User: The target is a DUF1353 domain-containing protein from Halomonadaceae, possibly just one domain of it, and the binder is a nanobody.

Target: MEYGEFVGEVVTTWLVERESRDRLMRLEADFIYRDPQGREWLAPKGRTVNGASIPSFLWGPVFGSPYLGNFRRASVVHDIAEEDRERSSRDVHRMFFYAMRCDDTEPWLAGVIYAAVRVFGEKWGTPQSVAMPPTQDNIAAFLEMVHSSEFTGKDALDDLDSLLEDFMGRRMER

Starting nanobody: DVQLQASGGGSVQAGGSLRLSCVASQNILLFFAMGWYRQVPGSQRERVALIYNDLTIYAGSVEGRFTISRDNAKNSIYLQMNNLKPEDSAVYYCRALKPRFYWGQGTQVTVSS

What is the site like?

Expert: It is mostly helical. Target F57, L58, V62, F63, W108, I139, A140 and L143 offer nonpolar surface, alongside polar Q136, E144 and H147. The nanobody meets it with all three CDR loops and some framework residues. Every structure and change in binding here is a prediction, not a measurement. Numbering runs sequentially along each chain, without an antibody scheme, and each mutant is built on the baseline, the best nanobody so far.

User: In CDR1, L29 grazes target P61 and V62, while I57 in CDR2 rests on target Q136 and A140. Does L29Y with I57F make this a weaker binder?

Expert: No, predicted binding is about the same, so neither is kept. Binder Y29 finds no steady partner. The new phenylalanine adds target I139 and L143, but binder L55 loses target I139, so gains and losses may cancel.

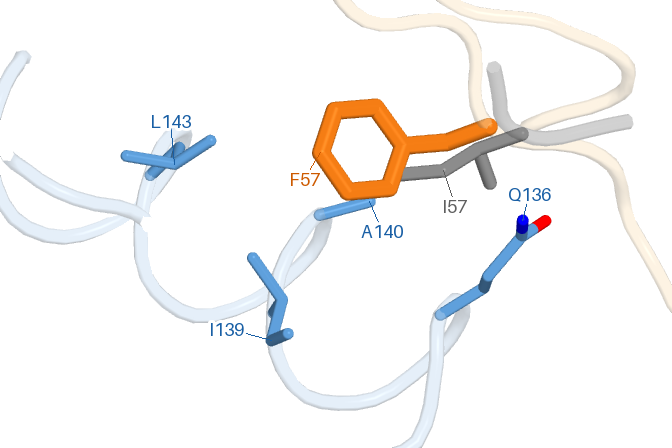
I57F beside target Q136, I139, A140 and L143, with the old side chain gray, the new one orange and target residues blue. Throughout, dashed lines are the polar contacts of just the one model drawn; the text goes by what most predictions agree on, which may be fewer bonds.

User: P99 in CDR3 lies against target W108, and its backbone hydrogen-bonds to target H147. Quick check on P99G: gain, loss, or wash?

Expert: A large predicted gain, and P99G enters the baseline. Glycine keeps the hydrogen bond and gives up target W108, while binder F101 picks up target S148. Removing proline's rigid ring probably lets the loop settle more comfortably.

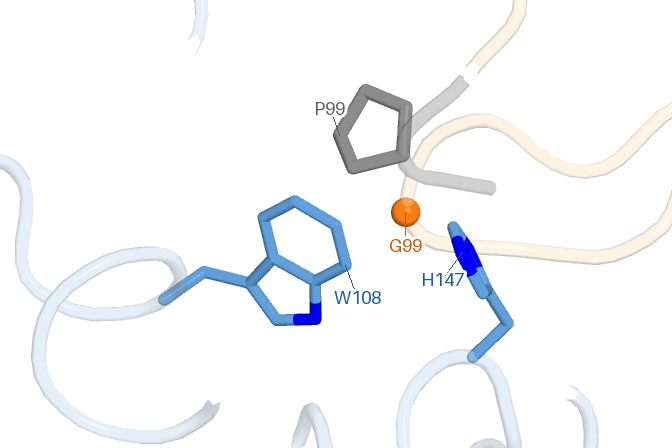
P99G with target W108 and H147.

User: L97, also in CDR3, leans on target H147. What does L97D do to affinity?

Expert: It sharply reduces predicted affinity, so leucine stays. Aspartate still touches target H147, but binder R47 loses its salt bridge to target E144, and binder G99 its backbone hydrogen bond. A negative charge so near the target's glutamate is probably repelled.

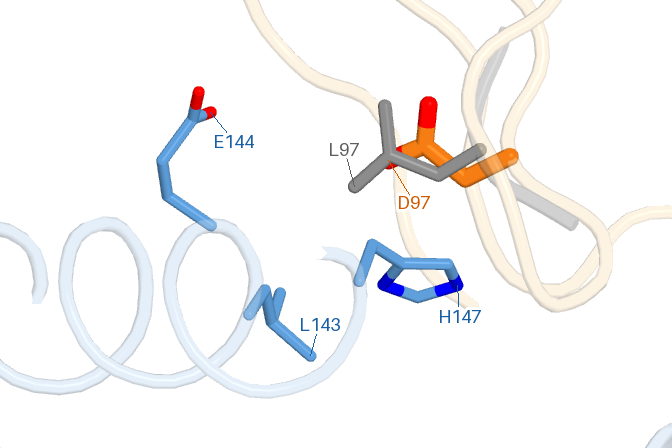
L97D with target L143, E144 and H147.

User: In CDR2, L50 sits on target A140 and L143, and Y58 brushes target Q136. Does L50Y with Y58E weaken binding?

Expert: Yes, predicted binding is far weaker, and both are dropped. No reliable bound arrangement emerges. Tyrosine may be too bulky against the target helix, but its effect cannot be separated from that of the added charge.

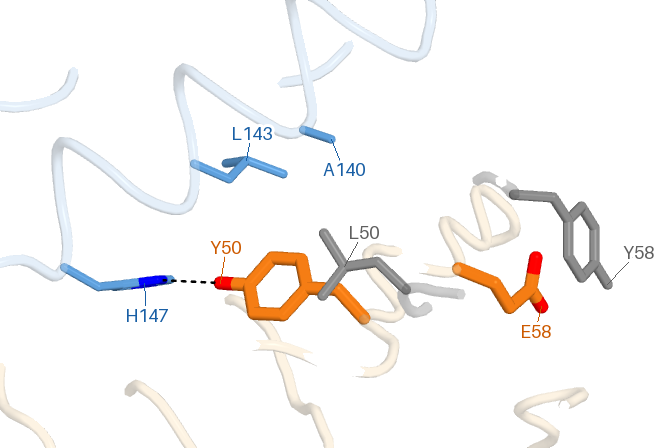
L50Y and Y58E with target A140, L143 and H147.

User: K98 in CDR3 makes only glancing contact with target H147. Is K98M a gain, a loss, or a wash?

Expert: A predicted gain, so K98M joins P99G in the baseline. The backbones of binder M98 and R100 now hydrogen-bond to target H147. Binder F31 gains target V62, while binder F32 leaves target V62 and W108. Since the new bonds use backbone atoms, the uncharged side chain may help by changing how the loop sits.

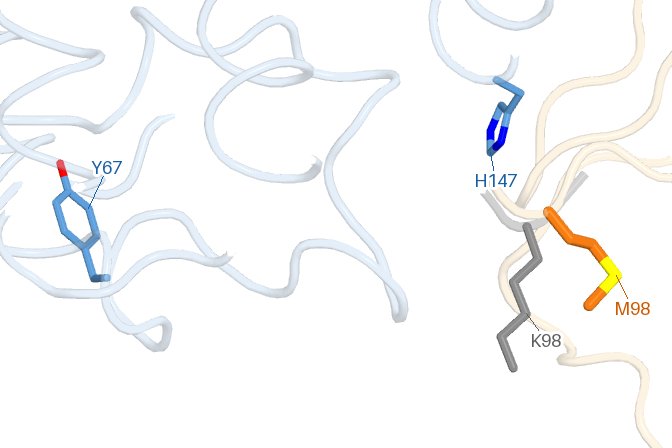
K98M with target Y67 and H147.

User: Y52 in CDR2 rests against target F57 and L143. What does Y52W do to affinity?

Expert: It greatly reduces predicted affinity, and the baseline stands. Tryptophan reaches target L58, F63 and L143, but salt bridges from binder R47 to target D137 and binder R95 to target E144 disappear. Fitting the larger ring may shift the rest of this interface.

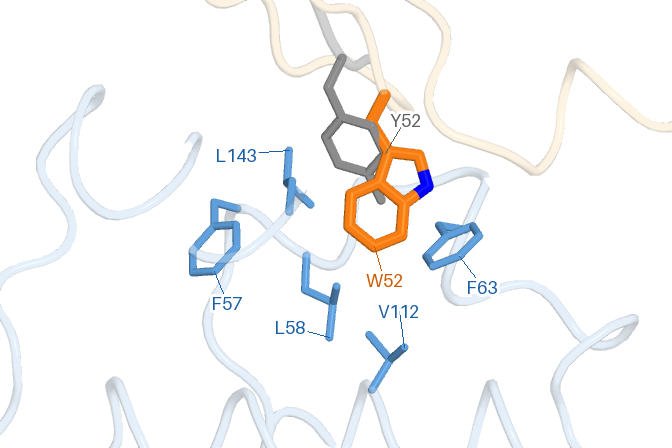
Y52W with target F57, L58, F63, V112 and L143.

User: Binder L97 now contacts target L143, E144 and H147. Does L97I make this a weaker binder?

Expert: Yes, far weaker in the prediction, so it is discarded. The mutant has no dependable placement to explain why. Isoleucine is similarly nonpolar but branches nearer the backbone, which suggests that shape matters here.

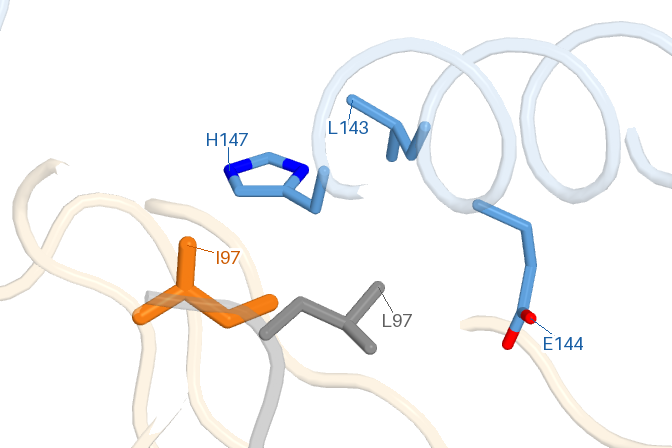
L97I with target L143, E144 and H147.

User: Binder Y52 touches target F57 and L143, and binder I57 touches target Q136, I139 and A140. Y52W with I57M: gain, loss, or wash?

Expert: A large predicted loss, and neither is kept. The complex is too uncertain to read contacts from. Flexible methionine evidently does not rescue the tryptophan, though its own effect is unknown.

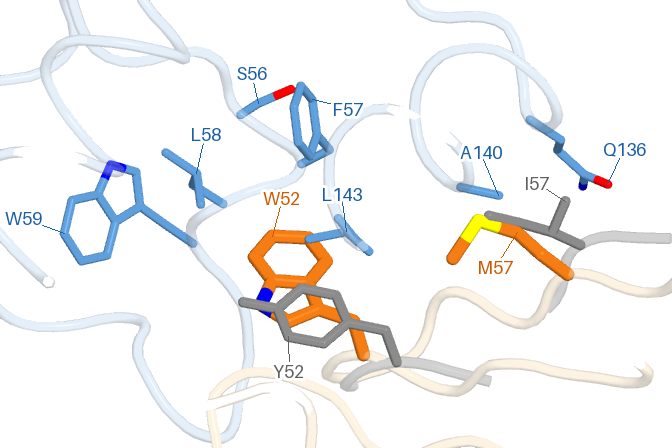
Y52W and I57M with target F57, L58, Q136, A140 and L143.

User: N53 in CDR2 hydrogen-bonds to the backbone of target W59. What happens to affinity with N53R?

Expert: Predicted affinity falls steeply, so asparagine stays. Arginine keeps that bond, and binder F32 regains target W108, but binder F31 loses target V62 and binder R47 loses its salt bridge to target D137. The long, charged side chain may preserve the local bond only by displacing other contacts.

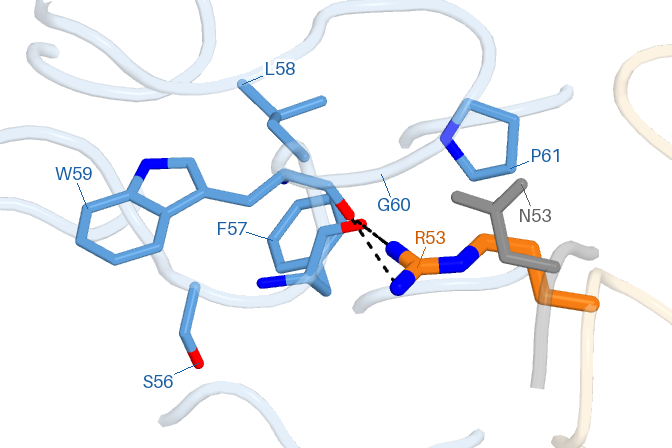
N53R with target residues S56 through P61.

User: Does N53L, replacing that same hydrogen-bonding asparagine, weaken binding?

Expert: Yes, it is predicted to be weaker and is not kept. Leucine only skims target F57 and G60, and the bond to target W59 is gone. Its side chain cannot hydrogen-bond, so a compact polar residue seems to suit this spot better than either replacement.

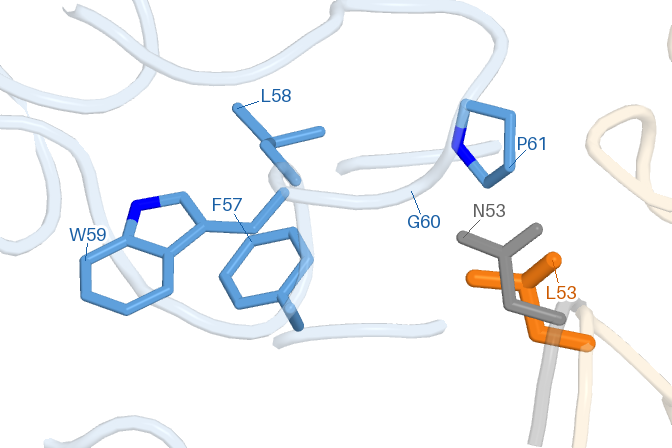
N53L with target residues F57 through P61.

User: Binder G99 holds target H147 through a backbone hydrogen bond. Quick check on G99W: gain, loss, or wash?

Expert: A heavy predicted loss, so glycine remains. No trustworthy binding geometry appears. The loop plausibly cannot house so large a ring while keeping its shape.

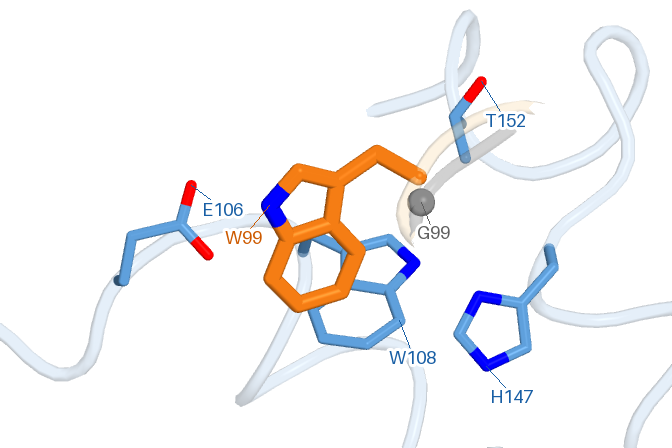
G99W laid onto the baseline's pose, with target E106, W108, H147 and T152.

User: Starting from that same glycine and its backbone bond, what does G99Y do to affinity?

Expert: It cuts predicted affinity sharply, and the baseline holds. Tyrosine lies against target W108, but binder positions 99 and 100 both lose their backbone bonds to target H147. The aromatic contact apparently cannot repay the loop's lost fit.

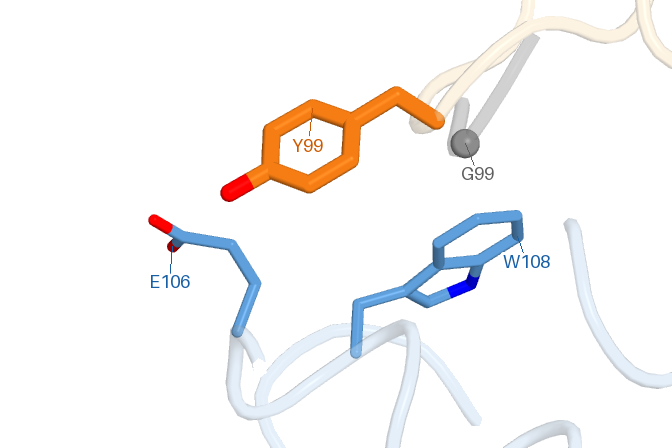
G99Y with target E106 and W108, the old binder laid onto the new pose.

User: A33 in CDR1 has no steady target contact, and binder Y52 still meets target F57 and L143. Does A33L with Y52W make this a weaker binder?

Expert: No, a stronger one by prediction, and both enter the baseline. Binder L33 reaches target L143, E144 and H147, while binder W52 spans target L58, F63, W108, L143 and H147. Binder F31 gains a backbone hydrogen bond to target H147, although binder F32 loses contact with it.

Y52W alone is a large predicted loss, so A33L makes the difference when tryptophan is present, perhaps by filling a gap and supporting an arrangement that suits the ring. The effect of A33L alone is unknown.

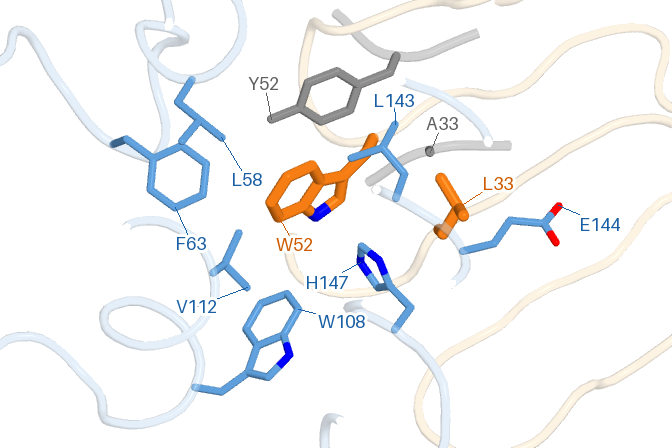
A33L and Y52W with target L58, F63, W108, V112, L143, E144 and H147.

User: Binder L33 now covers target L143, E144 and H147, and the backbone of binder Y58 hydrogen-bonds to target Q136. L33S with Y58H: gain, loss, or wash?

Expert: A large predicted loss, and both are rejected. The mutant finds no convincing position on the target. Small, polar serine probably forfeits leucine's packing, but Y58H may contribute too.

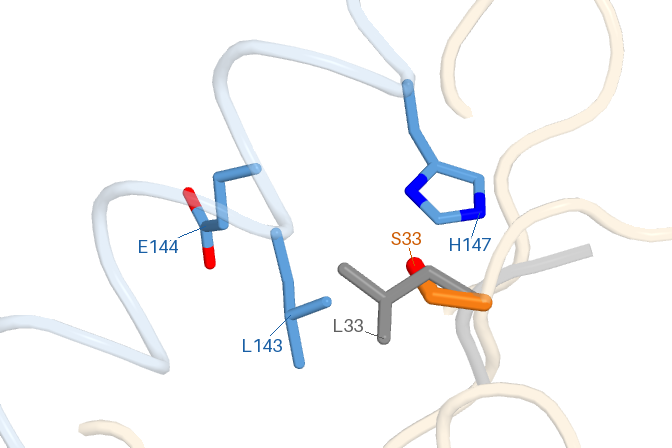
L33S laid onto the baseline's pose, with target L143, E144 and H147.

User: Binder G99 now bonds backbone to backbone with target H147 and S149. What does G99T do to affinity?

Expert: It lowers predicted affinity a great deal, so glycine stays. Threonine merely brushes target H147, S148, S149 and T152, and binder M98 loses target T152. With proline, tryptophan and tyrosine also faring worse, this position probably needs glycine's tiny size or its unusual backbone angles.

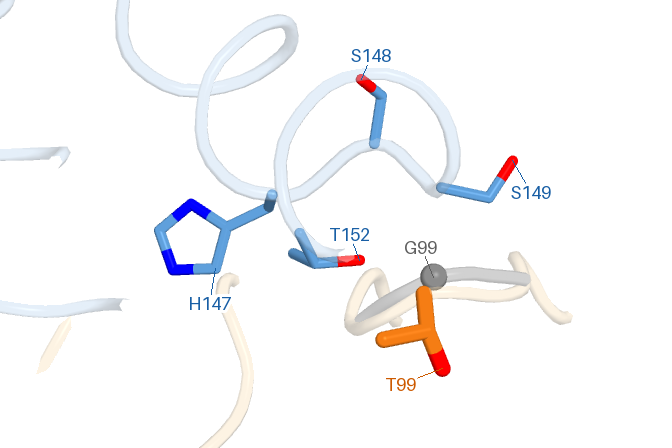
G99T with target H147, S148, S149 and T152.

User: Binder L97 currently rests on target E144 and H147. Does L97F weaken binding?

Expert: Yes, predicted binding is much weaker, and leucine is retained. Phenylalanine keeps only target H147. Binder F31 loses its backbone bond, and binder M98 loses target W108 and T152. The ring may crowd its neighbors, consistent with a space suited to leucine's shape and lack of charge.

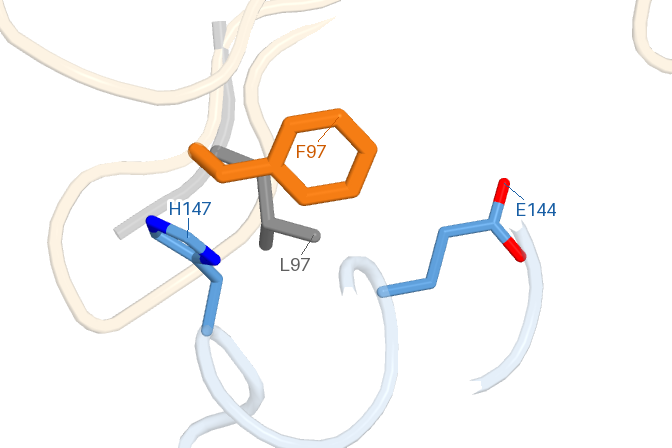
L97F with target E144 and H147.

User: Back to binder L33, against target L143, E144 and H147. Is L33F a gain, a loss, or a wash?

Expert: A large predicted loss, leaving the baseline unchanged. The modelled complex is too uncertain for contacts to explain it. A rigid ring may overfill the space that leucine occupies.

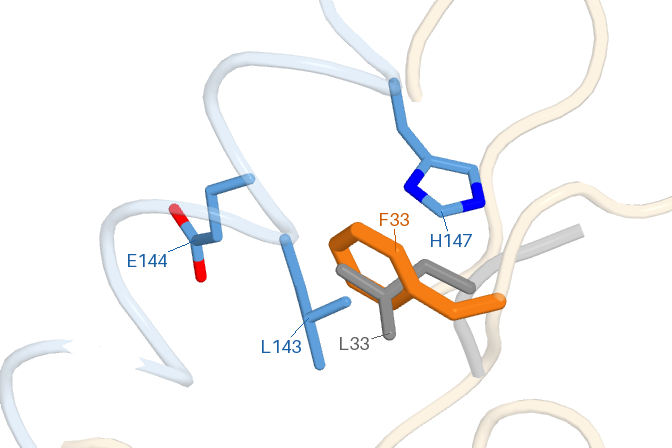
L33F laid onto the baseline's pose, with target L143, E144 and H147.

User: Which design is best overall?

Expert: The one carrying A33L, Y52W, K98M and P99G. It is predicted to bind far better than the starting nanobody, with a confidently modelled interface.

Final nanobody: DVQLQASGGGSVQAGGSLRLSCVASQNILLFFLMGWYRQVPGSQRERVALIWNDLTIYAGSVEGRFTISRDNAKNSIYLQMNNLKPEDSAVYYCRALMGRFYWGQGTQVTVSS

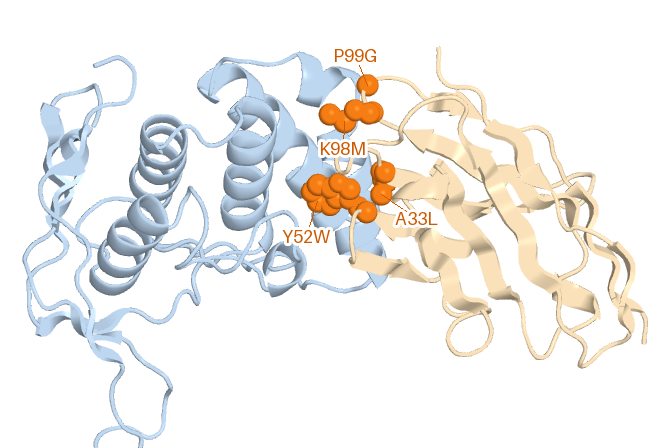
The whole final complex, with the target pale blue, the binder pale orange and side chains that differ from the start as orange spheres.

User: What does this target want from a binder?

Expert: The predictions favor closely fitted nonpolar side chains and backbone hydrogen bonds around target H147. Leucines at binder 33 and 97 cover target E144 and H147, and tryptophan at binder 52 spans the patch around target L58, F63, W108 and L143, though it is favored only alongside A33L. In CDR3, they favor methionine at 98, against target W108 and T152, and glycine at 99, bonded to the target backbone.

At binder 53 they prefer compact, polar asparagine, although in the final model it touches target V62 in place of its earlier hydrogen bond. Binder L50, L55 and I57 add nonpolar contacts, and binder Y37 and R95 give target E144 polar partners, but no mutant isolates their contributions.

The predictions argue against replacing binder G99, against charge, earlier branching or a ring at 97, against phenylalanine at 33, and against arginine or leucine at 53. They also disfavor new local contacts that cost hydrogen bonds or salt bridges across the rest of the interface.